# Reading a nanobody interface with a ferroxidase, mutation by mutation

The target is a ferroxidase, and the binder is a nanobody (VHH) of 112 residues. All structures and binding effects described here come from computation, not from experiment.

Target sequence: MPNFSEETLVNTLNEILEAELSGVVRYTHYSLMIAGPHRIPLVEFMKAQAVESLDHAQQVGEILTGFGGHPSTKIATVEETYEHGIGKILQESVDHERHAIGLYQNLLSLVEGHSVFLEEFSRNQISTEEQHQLELQKMLRDFG

Starting nanobody: EVQLVESGGGLVQAGGSLRLSCVASGITISGRFMAWYRQPPGNERDWVATIIGRRTLYADSVKGRFTVSRDNAKNTLYLQMNSLEPEDTATYYCWDFATEIWGQGTLVTVSS

Structure prediction before any mutation:
Amino acid sequence: MPNFSEETLVNTLNEILEAELSGVVRYTHYSLMIAGPHRIPLVEFMKAQAVESLDHAQQVGEILTGFGGHPSTKIATVEETYEHGIGKILQESVDHERHAIGLYQNLLSLVEGHSVFLEEFSRNQISTEEQHQLELQKMLRDFG
Amino acid sequence: EVQLVESGGGLVQAGGSLRLSCVASGITISGRFMAWYRQPPGNERDWVATIIGRRTLYADSVKGRFTVSRDNAKNTLYLQMNSLEPEDTATYYCWDFATEIWGQGTLVTVSS
């Protein structure tokens, strides 16, 4: 049996849910702000990131409600910086993905050795978010 | 000097296939944010497809018919175009996000 309480698990999952929902807001916002020549490919990339964030929020939500948890209606803070430069937007995206990785790593630490399902979920999400971070970091380096 | 050189365009009948190539020099394309655009005769340049790392994105009008890919060993970006329609007639351009450099374009004509 797991050593973690269901309350702790639900709270951890809700923190992730709130962050993933903030990703929907963040990337939708960026997709609307991007201007300049040939903006369409970057706009489409940001829209795709928003859709994926929503999918991850739904997956986390299904898990936490499966444990009888109540899904949070809060959204983690998206700071309005009014910074519209592509390099700044990419840096903010990298920072967001790094934060998300940290949250999934906390989940993994909580469940490792106690639940094959939750371990596999956690590792899958970490792998996905790490790939997103690598993509963004490459874009940021290539920008400058 | 960064250069992108497209090739593989030509005349093809509706329903046919073509593979376009974009050979890069002055940059290494591995993992880069790159795109294909097309400019139909008398119209503006339209986005077609994007590749970032292994992720690909497509305009709705080509989704399911076109596939973007790259061969890092040949430093070449590809656009595989299947089930071509007369509306796909355009000059196709390769584009690099970071340098904002375009290729010269390659003409694709799809006959009805």

Residues are numbered sequentially along each chain, not by an antibody scheme.

The starting design sits on a mostly helical surface. Nanobody F33 and A35 in CDR1, T50 in CDR2, W95 in CDR3, and framework Y37 and W47 gather around target P41. In CDR2, I52 and L57 lie against target F45, while R55 reaches a polar patch of target Q49, E52, H132 and E135. Nanobody R32 and A98 meet target D142, and F97 touches target L42, I86 and F143.

Each candidate is made from, and compared with, the best design so far, called the reference. All mutations are in the nanobody.

## 1. R55E/A98V

R55E/A98V is predicted to bind far more weakly than the starting design. R55 forms salt bridges with target E52 and E135, so a glutamate here would face like charges. Valine adds a branched side chain where A98 rests against target D142. The candidate has no reliable pose, so charge repulsion is a plausible cause but cannot be separated from crowding at 98.

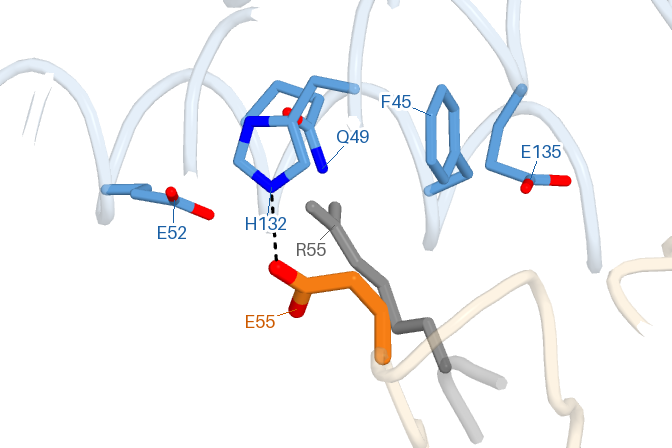
R55E beside target F45, Q49, E52, H132 and E135, with the old side chain gray, the new one orange and target residues blue. In every panel, a dashed line is a polar contact in that particular model; the text follows the consensus of the predictions, so the two can differ.

## 2. A98M

On its own, A98M underperforms by a wide margin in silico. The alanine's methyl group lies against target D142, and with methionine the model finds no convincing complex. A long, nonpolar side chain may be hard to accommodate beside that carboxylate.

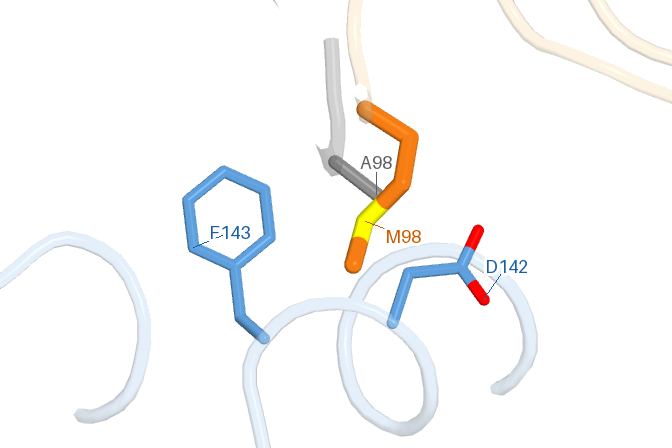
A98M with target D142 and F143.

## 3. R32L/F33Y

This CDR1 pair is computed to be strongly unfavorable. Leucine cannot reproduce the salt bridge from R32 to target D142. Tyrosine adds a hydroxyl to a ring that sits among nonpolar target P41, L42 and M139, where it might lack a hydrogen-bonding partner. No dependable pose emerges, and either change could be responsible.

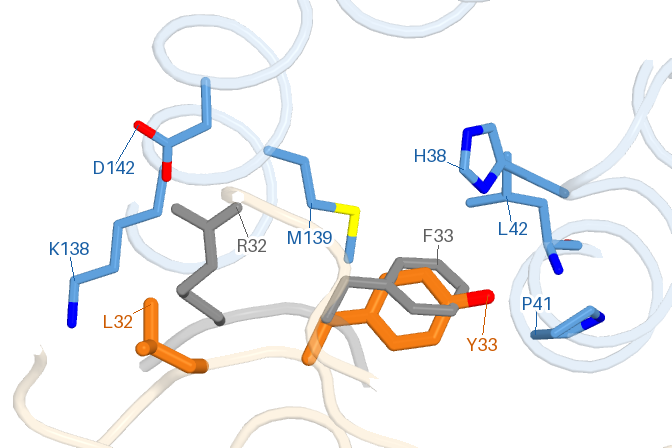
R32L/F33Y with target H38, P41, L42, K138, M139 and D142.

## 4. I52H

I52H underperforms the reference in silico. The isoleucine contacts target F45, E135 and M139, a largely hydrophobic setting. Histidine brings a flat, polar ring that probably suits it less well, although the new pose is too uncertain to show this.

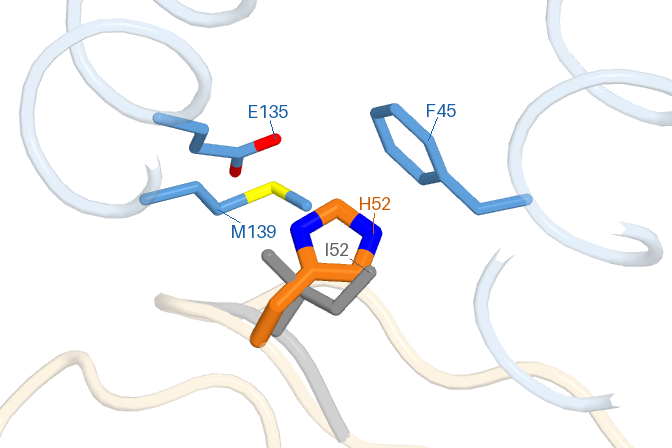
I52H with target F45, E135 and M139.

## 5. R32P

With R32P, predicted binding is much weaker. Proline gives up the arginine's packing and salt bridge with target D142, and it also restricts the CDR1 backbone. Without a trustworthy pose, the lost charge and a possible change in loop shape cannot be told apart.

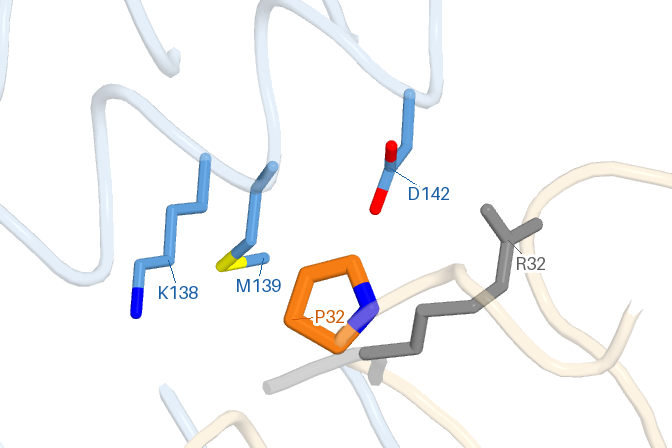
R32P with target K138, M139 and D142.

## 6. I52V

I52V is predicted to bind more tightly and becomes the reference. Valine, shorter by one carbon, stays against target F45 and M139 but no longer touches target E135. Nanobody F33 also gains contact with target F45. The smaller side chain may let the hydrophobic surfaces settle together while keeping nonpolar bulk away from the glutamate.

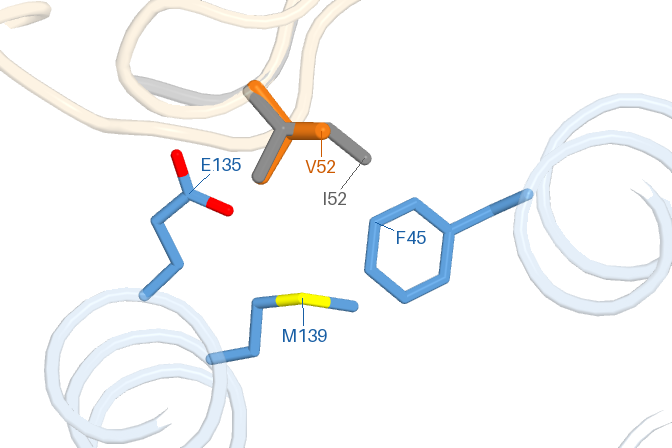
I52V with target F45, E135 and M139.

## 7. F33L/R55S

The computed effect of F33L/R55S is highly unfavorable. In the reference, F33 spans target P41, L42, F45 and M139, a surface that leucine would struggle to cover. Serine is uncharged and probably too short for the polar patch that R55 reaches. The model cannot place this candidate with confidence, and the two losses are confounded.

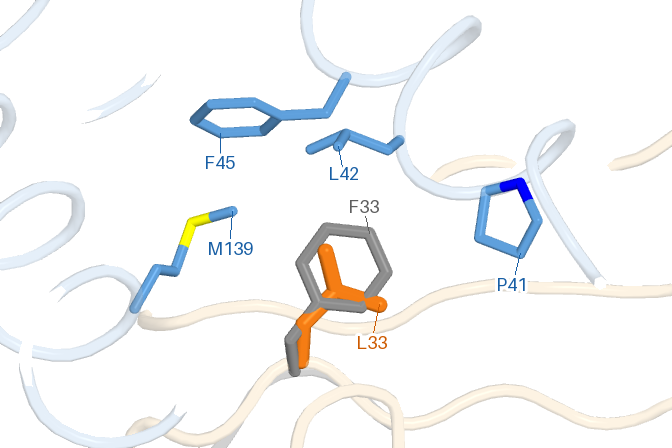
F33L with target P41, L42, F45 and M139.

## 8. R32K/V52Y

R32K/V52Y greatly underperforms in silico. Lysine retains the charge that R32 offers target D142, though with different reach and hydrogen-bonding geometry. Tyrosine puts a large ring where valine fits against target F45 and M139. Crowding would agree with the earlier results at 52, but no credible pose is found and the lysine may also contribute.

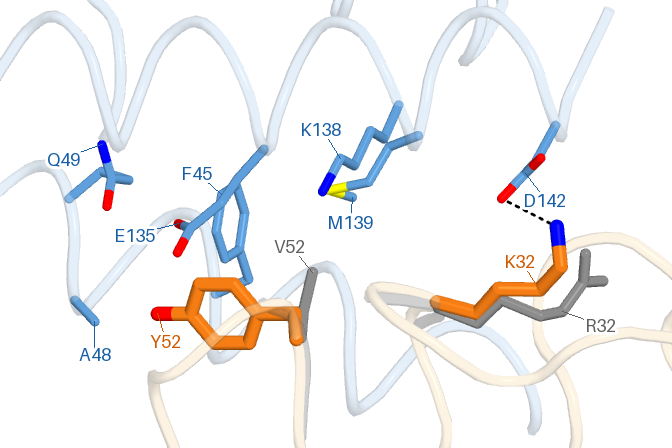
R32K/V52Y with target F45, A48, Q49, E135, K138, M139 and D142.

## 9. R55K/A98F

Weaker binding is predicted for R55K/A98F. Lysine keeps the contact with target F45 and the salt bridge to target E52, but loses the arginine's links to target Q49, H132 and E135. Its single amino group cannot serve as many partners as a guanidinium group.

F98 reaches beyond target D142 to L90, M139 and F143, while nanobody F97 loses its own contact with target F143. The ring's added contacts do not yield a net gain, though neither mutation can be blamed alone.

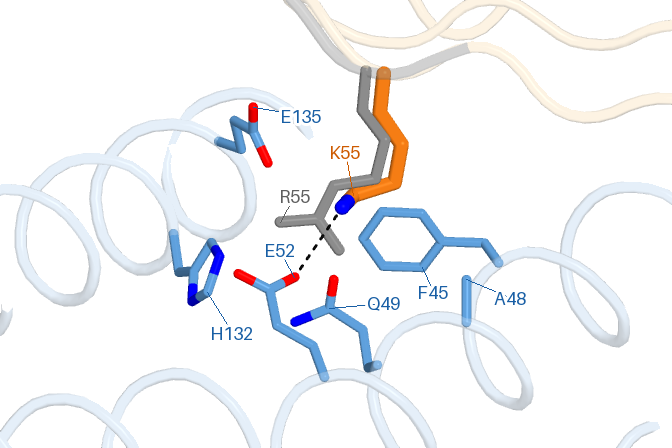
R55K with target F45, A48, Q49, E52, H132 and E135.

## 10. A35V

A35V outperforms the reference in silico and is carried forward alongside I52V. Both alanine and valine touch target P41, so no new partner explains the gain. Valine's extra methyl groups may fill the space beside the proline ring more snugly.

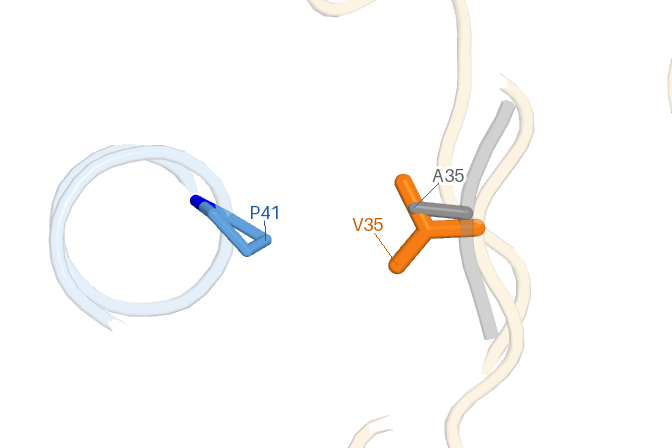
A35V with target P41.

## 11. R54G/F97L

R54G/F97L leaves predicted binding about the same, and the reference stays. Glycine loses the hydrogen bond from R54 in CDR2 to target Q131 and only grazes target E135. L97 keeps the phenylalanine's contacts with target L42 and F143 but no longer reaches target I86. Both lost contacts appear dispensable, unless the mutations offset each other.

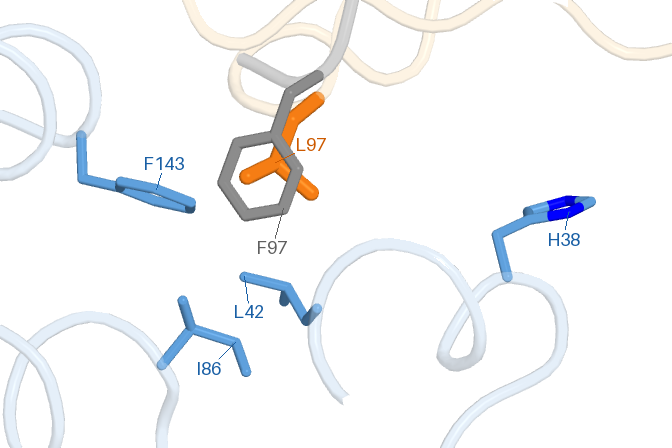
F97L with target H38, L42, I86 and F143.

## 12. R54G/R55Q

The pair R54G/R55Q is computed to be roughly neutral and is not kept. Q55 hydrogen-bonds to target Q49 and E135, but gives up the arginine's salt bridges and its contacts with target F45 and H132. G54 trades the hydrogen bond to target Q131 for a backbone one to target E135. Nanobody S30 also loses its backbone hydrogen bond to target K138.

The rearranged hydrogen bonds may make up for these losses. A positive charge at 55 therefore seems not to be essential, at least next to G54.

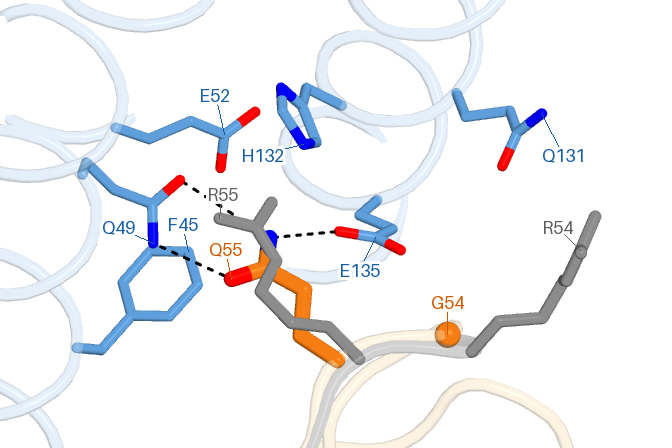
R54G/R55Q with target F45, Q49, E52, Q131, H132 and E135.

## 13. S30D/F33L

S30D/F33L is predicted to bind more weakly. Aspartate could in principle pair with target K138, yet it only brushes that lysine, and the backbone hydrogen bond made by S30 is gone. L33 retains target M139 but loses target P41, L42 and F45. This shrunken hydrophobic contact is a likely cause, although F33L is not tested alone.

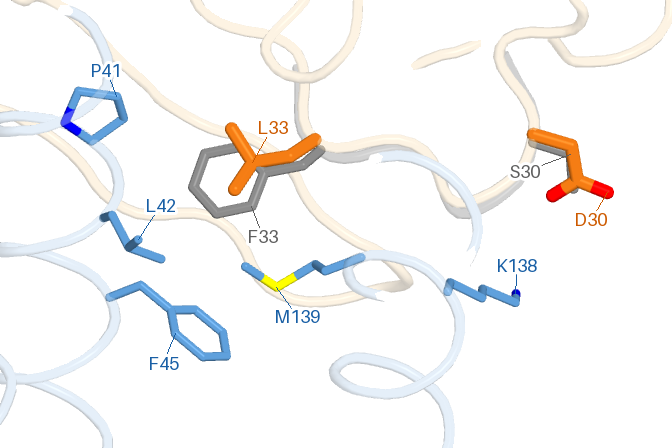
S30D/F33L with target P41, L42, F45, K138 and M139.

## 14. W95L/F97L

This CDR3 pair is computed to be favorable and joins A35V/I52V in the reference. W95 had been resting on target H38, whereas L95 makes no consistent target contact. L97 holds target L42 and F143 and lets go of target I86. Elsewhere, nanobody F33 and A98 both gain contact with target F143, while S30 loses its hydrogen bond to target K138 and R55 its packing against target H132.

A less bulky CDR3 may allow a closer fit around target F143. F97L also appeared in the neutral candidate 11, which hints at a role for W95L, but the gain can only be assigned to the pair.

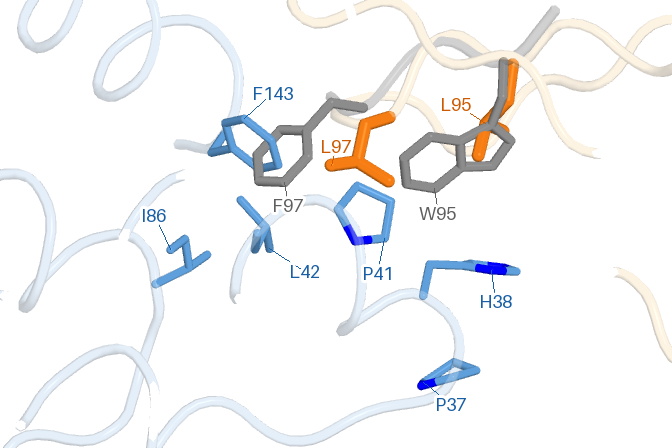
W95L/F97L with target P37, H38, P41, L42, I86 and F143.

## 15. V35W

Predicted binding falls sharply with V35W. Valine sits directly against target P41, and the tryptophan variant has no well-defined pose. The space that accepted a step up from alanine is probably much too small for an indole ring.

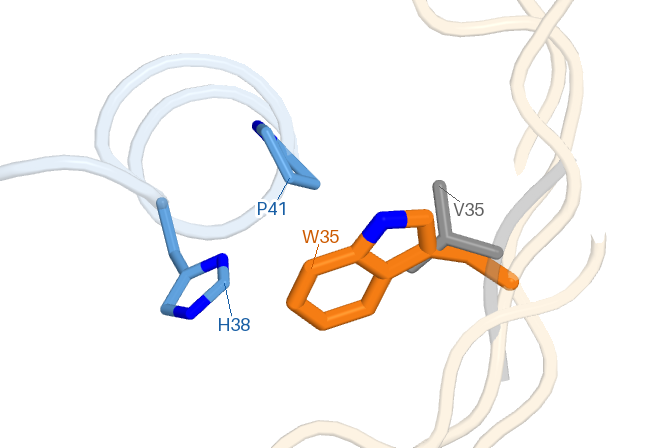
V35W with target H38 and P41.

## 16. V35I/A98R

In silico, V35I/A98R underperforms badly. I35 still touches target P41. R98 lies against target D142 and hydrogen-bonds to its backbone, but forms no salt bridge and loses the alanine's contact with target F143. Nanobody F33 loses target F143 too, while Y37 and L95 pick up target H38.

Added bulk at either site may shift the nanobody away from target F143, although these contacts do not fully explain so large a drop.

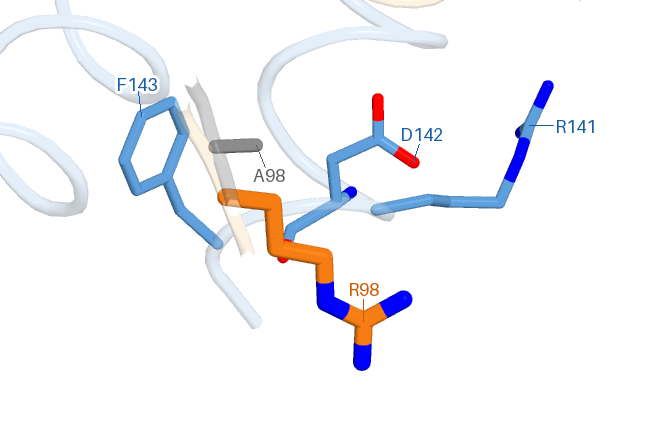
A98R with target R141, D142 and F143.

## 17. T28S

T28S makes no appreciable difference to predicted binding and is not kept. Neither threonine nor serine at this CDR1 position makes a lasting contact with the target, so removing a methyl group would be expected to matter little.

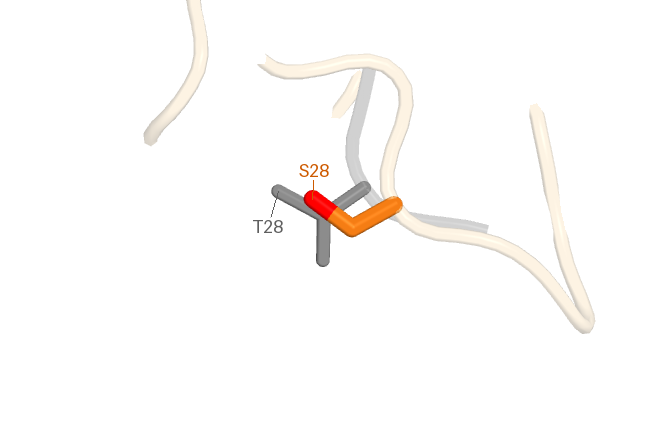
T28S, with no target residue close enough to be drawn.

## The resulting design

The best design is candidate 14, which carries A35V/I52V/W95L/F97L. It is predicted to bind far more tightly than the starting nanobody, and its interface is modelled with confidence.

Final nanobody: EVQLVESGGGLVQAGGSLRLSCVASGITISGRFMVWYRQPPGNERDWVATIVGRRTLYADSVKGRFTVSRDNAKNTLYLQMNSLEPEDTATYYCLDLATEIWGQGTLVTVSS

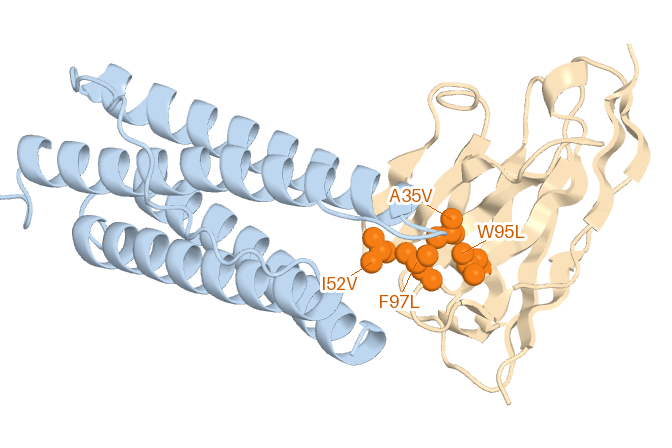
The whole final complex, with the target pale blue, the nanobody pale orange and the side chains that differ from the start as orange spheres.

## What this target wants from a binder

The predictions favor a close hydrophobic fit over target P41, L42, F45, M139 and F143. Phenylalanine at nanobody position 33 spans this surface, and every candidate that replaces it fares worse, though always with a second mutation present. Valine is the preferred size among those tried at 35, against target P41, and at 52, against target F45 and M139. In CDR3, the predictions favor leucines at 95 and 97 together, with alanine at 98. Nanobody Y37, W47, L57, E100 and W102 add contacts along the target stretch from H38 to A48, but their preferences are untested.

The acidic residues around this surface are best met by keeping nanobody R32 opposite target D142 and a long hydrogen-bonding side chain at 55. Arginine there reaches target Q49, E52, H132 and E135, and glutamine paired with G54 performs about as well. Positions 28 and 54 appear more tolerant.

The predictions argue against large rings at 35 and 52, larger side chains at 98 and proline at 32. On evidence from paired mutations only, they also discourage acidic or short residues at 55. Added bulk and new contacts are not enough on this surface, where the computed gains come from side chains of modest size that seem to fit more closely.